Side-chain changes in a minibinder directed at the RRM domain of cwf2

A helical tryptophan, next in sequence to a glutamate, was the most distinctive residue of the site addressed on the RRM domain of pre-mRNA-splicing factor cwf2 from Schizosaccharomyces pombe. The binder was a helical miniprotein of 94 residues.

Target sequence: YTLYVGGITPTDDIEEIVSRHFAEWGDIERIRVLNSRGIAFITYLNEANAQFAKEAMAHQSLDHDECLNVRWATT

Starting binder sequence: SSKPIKKILKLIDQVASILPGYPTIVKLLRNILSLIKKYVGPKYAKEALRLAKELVKAAERWKASGKKSKKALQEIRQNAYNLRMYVDRVLEAQ

Co-folded model of the target and the binder:
Amino acid sequence: YTLYVGGITPTDDIEEIVSRHFAEWGDIERIRVLNSRGIAFITYLNEANAQFAKEAMAHQSLDHDECLNVRWATT
Amino acid sequence: SSKPIKKILKLIDQVASILPGYPTIVKLLRNILSLIKKYVGPKYAKEALRLAKELVKAAERWKASGKKSKKALQEIRQNAYNLRMYVDRVLEAQ
């Protein structure tokens, strides 16, 4: 159950920032980050938690003035 | 006599007050509250109130557990999601 998250401010600490916000929705199995592109892929252990995160985080900000694009990943 | 919308706002504030360790969930609840205040009129408020009460019940179980029950936290997530989905359906119906 993997989410694509785009629109992240490209910083060196994307993994820490994304982990902190998205872990509130449940246990995360894996995070893959493309720092320079402001993209992350987040895999939850539980499908329900991934669905909660997808709906909750769409168009939200993290630590900066973001507008997140959150979608189901095709992997 | 309180309107159902005012009661919903109070209930959501109660849940937010016991989740300071979950600022991202609190942000979702505040966004839901804003959407309810703006778009959910009297016609749809009864079901929104029922869902807000279920969220409060889950939050009370979380607090009673000393903020440690993973099951209660999962119920908070589920009920916040249910309320968000209901608000989305109301917006689509209008």

All structures and outcomes were computed rather than measured, so every verdict on binding is a prediction drawn from a modelled interface.

In the starting model, binder helix 2 lay against that tryptophan, W25, and its neighbour E24, and also reached target H21, A56, M57, Q60 and S61. Binder helix 4 met the same E24 and W25 and ran along target N49, Q51, F52 and E55. A script chose the changes. Each mutant was made from the best design so far, called the incumbent, and compared with it. Changes always refer to binder positions.

1. The P23Y change replaced a helix 2 proline that only grazed target E24. Predicted affinity decreased, and the starting design remained the incumbent. The tyrosine backbone formed a hydrogen bond to E24 and binder T24 gained one to target W25, but the bonds from binder T24 to target H21 and from binder N31 to target Q60 were lost. Binder I25 also stopped resting against target E24. The rigid proline may have helped to position the beginning of the helix.

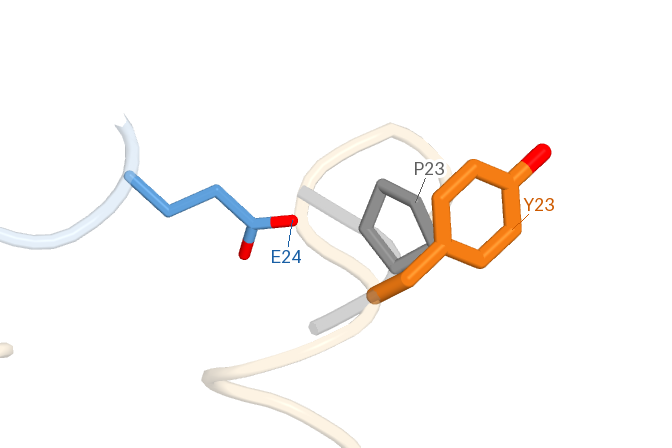
The P23Y change beside target E24, with the old side chain in gray, the new one in orange and the target residue in blue. In every panel, a dashed line is a polar contact in that particular model; the text follows the consensus of the predictions, so the two can differ.

2. In T24N/Y81K, both interface helices were altered. Binder T24 had hydrogen-bonded to target H21 and E24 and lain against M57, while binder Y81 had bonded to target Q51 and covered F52 and E55. Predicted binding was far weaker, and the mutant was discarded. The binder adopted a different pose, in which N24 bonded to target S61 and the backbone of H59 and E66, while the lysine found no lasting partner. This mutant alone could not apportion the loss between its changes.

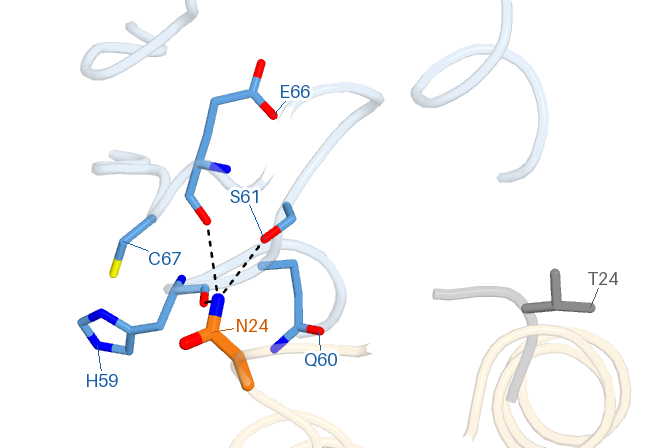
T24N near target H59, S61 and E66, with the earlier binder superimposed on the mutant's pose.

3. The K37E/R84K mutant changed a helix 2 lysine with no sustained target contact and a helix 4 arginine that brushed target E55. The modelled interface improved, and this mutant became the incumbent. Binder K84 hydrogen-bonded to the backbone of target E55, binder L28 gained contact with target Q60, and binder D88 no longer sat close to the like charge of E55. Binder E37 did not engage the target. The contacts suggested a local adjustment around position 84, although neither change was tested alone.

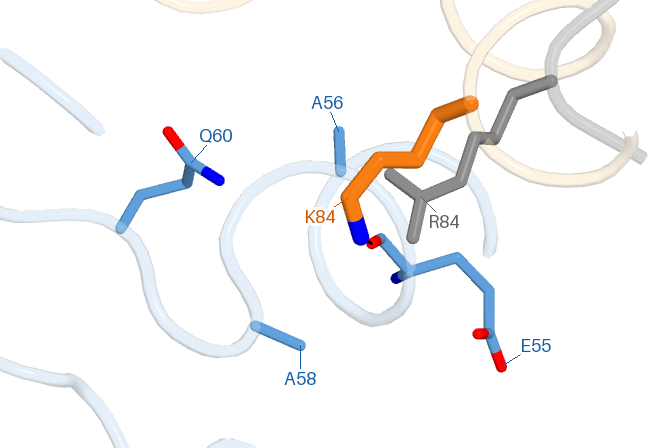
R84K with target E55, A56, A58 and Q60.

4. P23K/R77Q replaced the proline at the edge of target E24 together with an arginine on helix 4. This arginine had hydrogen-bonded to the backbone of target E24 and W25 while lying against the rings of W25 and F52. The pair was predicted to be severely damaging and was dropped. The binder could not be placed reliably, so no new contacts could be assigned. Losing the arginine's combined polar and aromatic contacts was a plausible cause, but the proline change may have contributed.

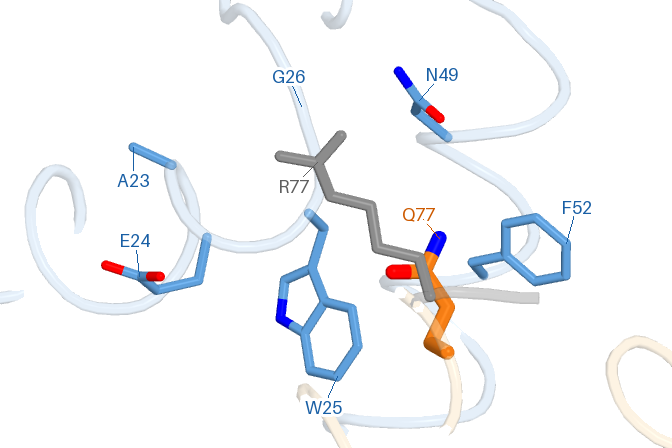
R77Q shown with target E24, W25, N49 and F52.

5. K27R exchanged one basic residue for another on helix 2, where the lysine had bonded to target S61 and to the backbone of S61 and L62. Predicted affinity was essentially unchanged, so the incumbent stood. The arginine kept the backbone bonds but not the bond to the serine side chain. Either long hydrogen-bond donor seemed able to serve this target loop.

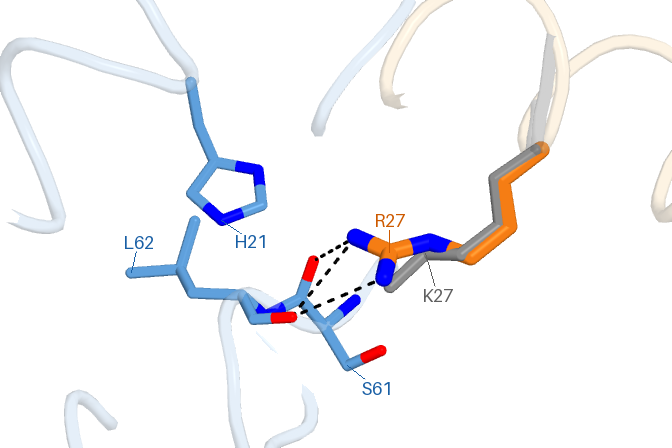
K27R beside target H21, S61 and L62.

6. Q74F/R77L put hydrophobic residues in place of the glutamine that bonded to target N49 and the arginine that spanned target E24, W25 and F52. The modelled interface deteriorated sharply, and neither change was kept. No dependable binding arrangement emerged. Neither new side chain can donate a hydrogen bond, which suggested that nonpolar surface alone was insufficient here, even beside aromatic target residues.

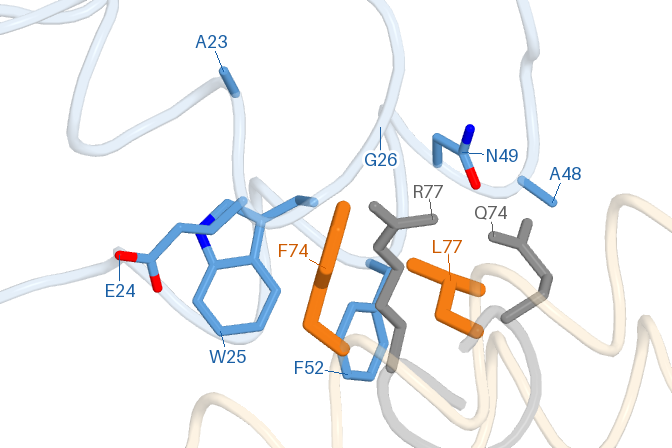
Q74F/R77L with target E24, W25, N49 and F52.

7. R77K retained the positive charge of the residue that bonded to the backbone of target E24 and W25 and leaned on W25 and F52. Predicted affinity decreased greatly, and the arginine was kept. The lysine still touched both rings and bonded to the E24 backbone, but the bond to the W25 backbone disappeared. Charge was apparently not enough. The flat guanidinium group of arginine can donate hydrogen bonds in several directions and lie against aromatic rings, a combination that lysine reproduces poorly.

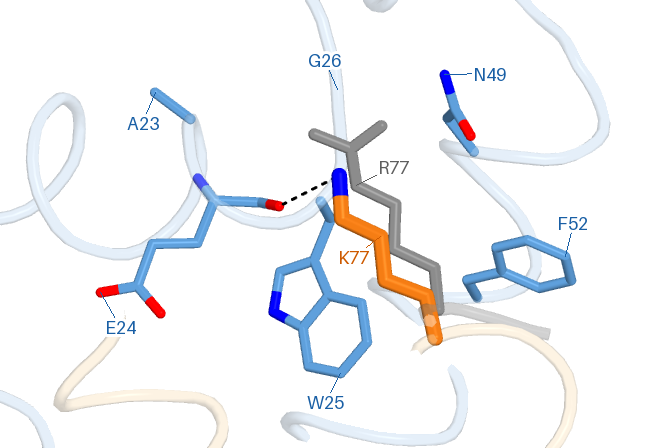
R77K among target E24, W25, G26 and F52.

8. A80M lengthened a small helix 4 residue that sat against target W25. Predicted binding became much weaker, and the change was rejected. The methionine made only glancing contact with the tryptophan, binder K27 lost its bond to the backbone of target S61, and binder Y81 lost its bond to target Q51. There was probably too little room for the larger side chain, which would explain why contacts on both helices were disturbed.

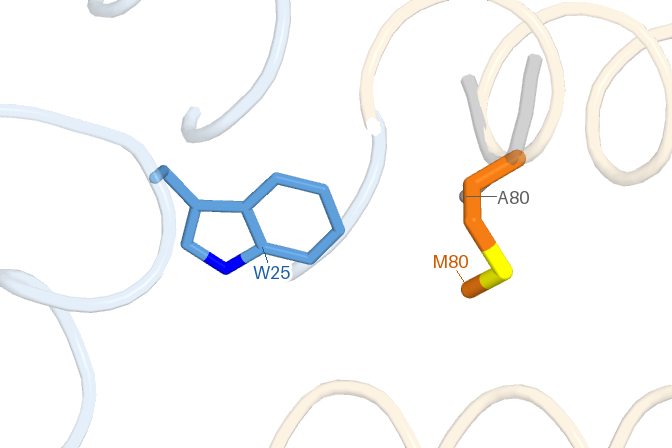
A80M next to target W25.

9. T24N was next made alone, replacing the threonine that bonded to target H21 and E24 and nestled against them and M57. The change was predicted to be highly damaging and was not retained. The binder again shifted pose, with the asparagine bonding to the backbone of target H59 and E66. This change was therefore sufficient for a large predicted loss without Y81K. Asparagine may have been unable to reproduce the threonine's mixture of hydrogen bonding and close packing.

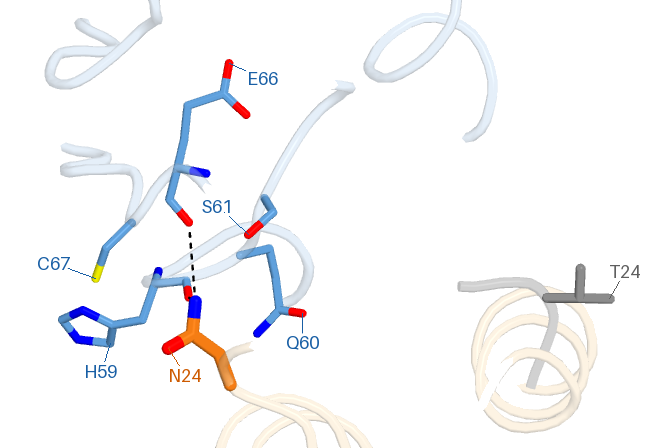
T24N with target H59, Q60, S61 and E66, the earlier binder being overlaid on the mutant's pose.

10. I25T introduced a smaller, polar residue where isoleucine had lain against target E24 and W25 and bonded to E24 through its backbone. Predicted affinity fell steeply, leaving the incumbent in place. The threonine kept the backbone bond and added a side-chain bond to E24, but the isoleucine's packing was gone. Binder Q74 also lost its bond to target N49, and binder R77 its bond to the target W25 backbone. An added hydrogen bond apparently could not replace nonpolar cover for the tryptophan.

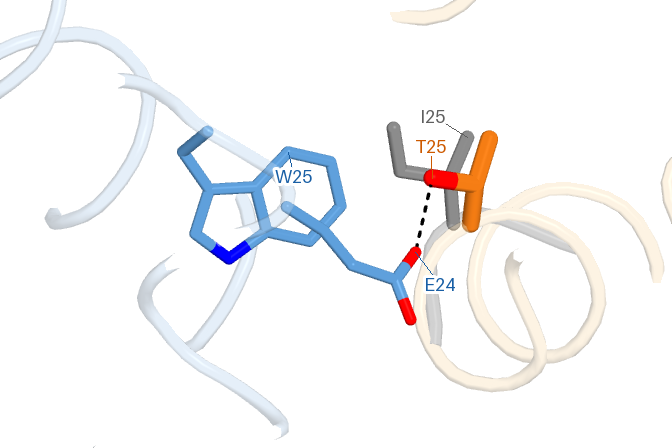
I25T beside target E24 and W25.

11. N31K/R77E replaced the helix 2 asparagine that bonded to target Q60 and reversed the charge of the arginine facing target E24, W25 and F52. Far weaker binding was predicted, and the mutant was set aside. Its placement on the target was too uncertain for contacts to be read. Glutamate cannot donate hydrogen bonds to backbone carbonyls and might be repelled by target E24, but the contribution of N31K remained unknown.

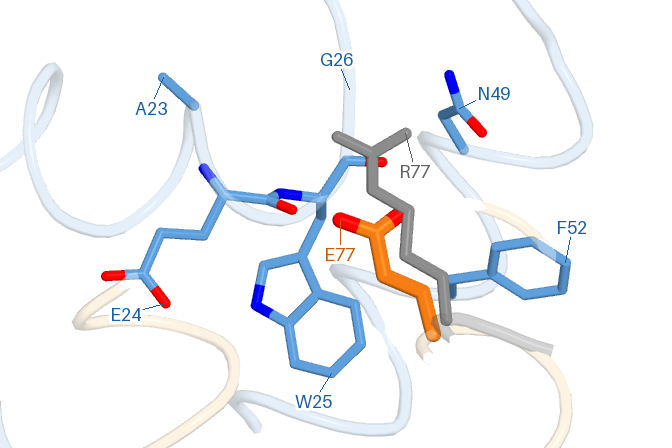
R77E near target E24, W25 and F52, with the mutant superimposed on the earlier design's pose.

12. L28F placed an aromatic ring on helix 2, where leucine had touched target W25, A56 and Q60. Predicted affinity increased, and the mutant became the incumbent, carrying K37E/R84K with it. The phenylalanine lay against W25 and A56, while binder K84 traded its backbone bond to target E55 for packing and a salt bridge with that residue. The ring probably filled the space beside the tryptophan more fully. The gain came although binder K27 lost its bond to target L62 and binder D88 again approached target E55.

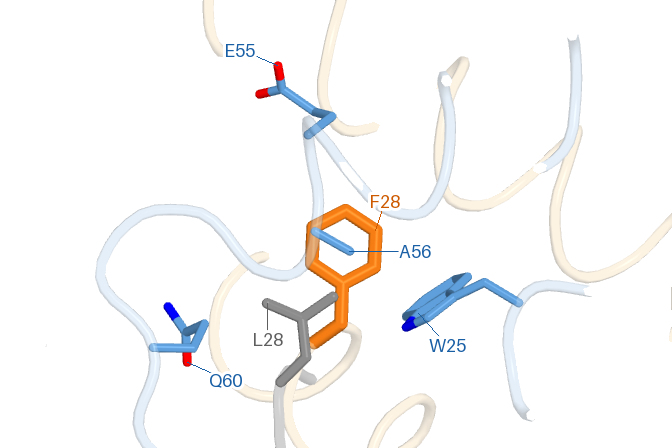
L28F with target W25, E55, A56 and Q60.

13. W62Y/K67G altered a helix 3 tryptophan and a loop lysine, neither of which had a persistent contact with the target. The pair was predicted to be tolerated, without benefit, and was not adopted. The new residues likewise stayed clear of the target, consistent with their lying outside the binding face.

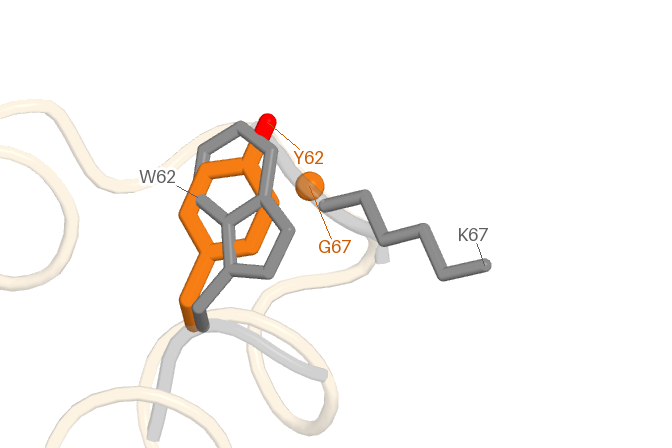
W62Y/K67G, with no target residue near enough to be drawn.

14. Q74V/R77Q changed the glutamine bonded to target N49 and the arginine held against target E24, W25 and F52. The modelled interface deteriorated greatly, and the incumbent was retained. The valine only skimmed N49 and F52. Binder Q77 kept the aromatic contacts and the bond to the target E24 backbone but, like lysine earlier, missed the W25 backbone. Binder K70 gained a salt bridge to target D27, while binder K84 and M85 lost hold of target E55. The result fitted a need for arginine, though the valine may have shared responsibility.

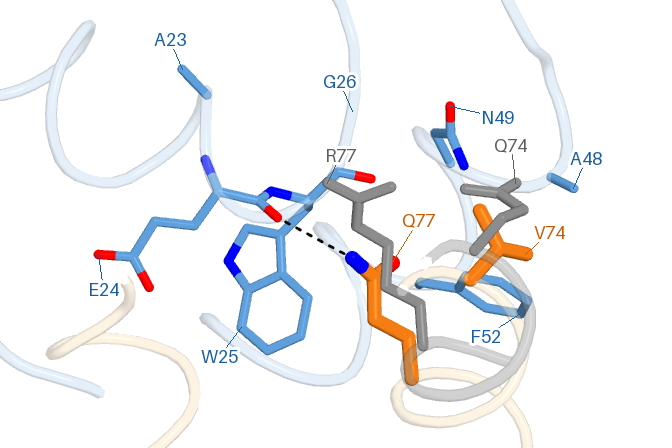
Q74V/R77Q among target E24, W25, N49 and F52.

15. K67G on its own removed the side chain of a loop lysine that had no regular partner on the target. Predicted binding was about as strong as before, and the change was not carried forward. Glycine made no steady contact either, and any added loop flexibility seemed to matter little to the interface.

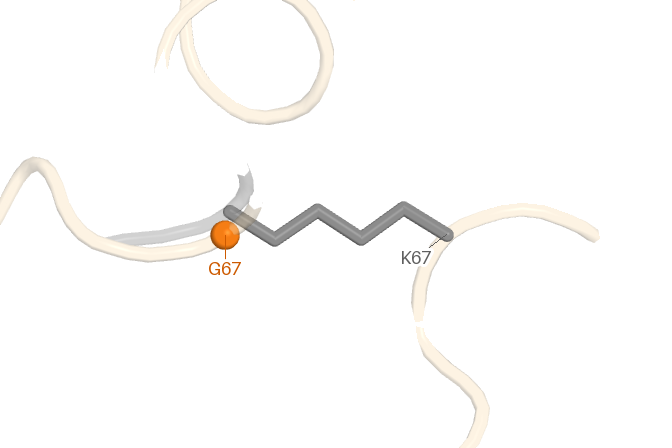
K67G in its binder loop, with no target residue within drawing range.

16. R30Y/K67G combined the same loop change with replacement of a helix 2 arginine that also lacked a stable target contact. The modelled interface neither improved nor deteriorated appreciably, so the incumbent stayed. Neither new residue engaged the target. Although position 30 belonged to an interface helix, its side chain presumably pointed away from the site.

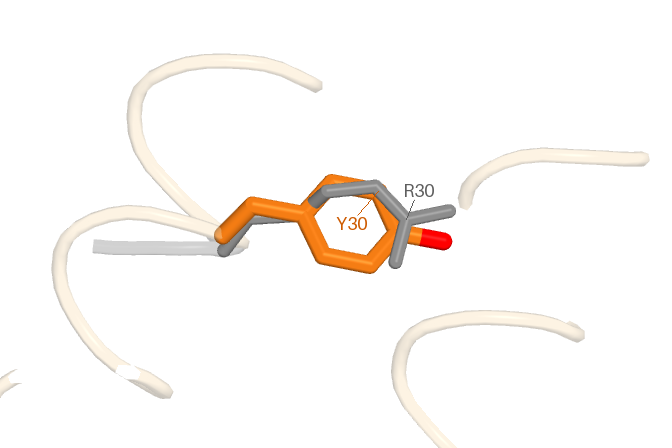
R30Y on binder helix 2, with no target residue close enough to appear.

17. T24H substituted an imidazole ring for the threonine that bonded to target H21 and E24 and touched M57. The change was predicted to be tolerated but did not displace the incumbent. Histidine kept the H21 bond and its own backbone bond to E24, and fitted against target H21, E24, W25 and M57. Binder K27, N31 and R77 lost bonds to target S61, Q60 and the W25 backbone, respectively. Broader packing may have offset those losses, and unlike asparagine, histidine preserved the pose.

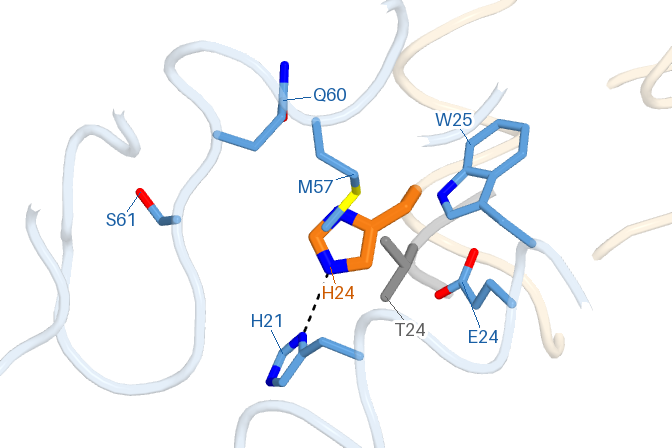
T24H with target H21, E24, W25 and M57.

18. I25T/M85E replaced two hydrophobic residues, the isoleucine against target E24 and W25 and the methionine against target E55. Predicted affinity decreased substantially, and the mutant was rejected. The threonine again bonded to E24 at the expense of packing, and binder Q74 and R77 again lost their bonds to target N49 and the W25 backbone. Binder E85 made no lasting contact, perhaps because target E55 repelled it. Since I25T alone had caused a large predicted loss, the glutamate's share was unclear.

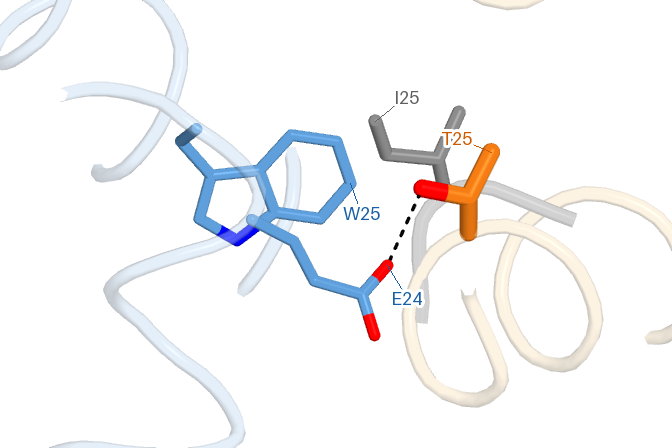
The I25T change of this pair, with target E24 and W25.

The best design overall was mutant 12, which differed from the start by L28F/K37E/R84K. Its predicted binding was far stronger than that of the starting design, and its interface was modelled with confidence.

Final binder sequence: SSKPIKKILKLIDQVASILPGYPTIVKFLRNILSLIEKYVGPKYAKEALRLAKELVKAAERWKASGKKSKKALQEIRQNAYNLKMYVDRVLEAQ

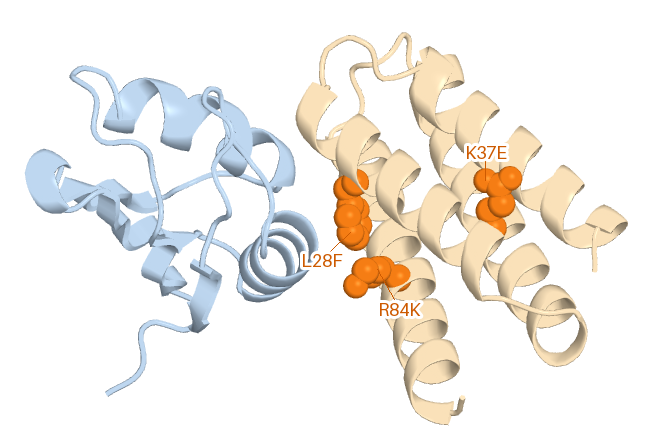
The whole final complex, with the target in pale blue, the binder in pale orange and the side chains of L28F/K37E/R84K as orange spheres.

Taken together, the predictions favored a binder that enclosed target W25 and hydrogen-bonded to the backbone there. On the binder, this meant arginine at 77, hydrophobic isoleucine at 25, phenylalanine in preference to leucine at 28, and a small residue such as alanine at 80. Position 24 was best served by threonine or histidine, which could bond to target H21 while fitting against E24 and M57, and proline was preferred to tyrosine just before it. At the margins, either lysine or arginine at binder position 27 suited the target loop around S61. Lysine at 84, facing target E55, was favored in combination with K37E. Binder N31, Q74, Y81 and M85 made contacts in the final model, but their individual importance was never isolated, while the changes tried at 30, 62 and 67 made little difference.

The predictions disfavored replacing binder R77, even with lysine, as well as asparagine at 24, methionine's bulk at 80, and giving up nonpolar contact at 25 for an extra hydrogen bond.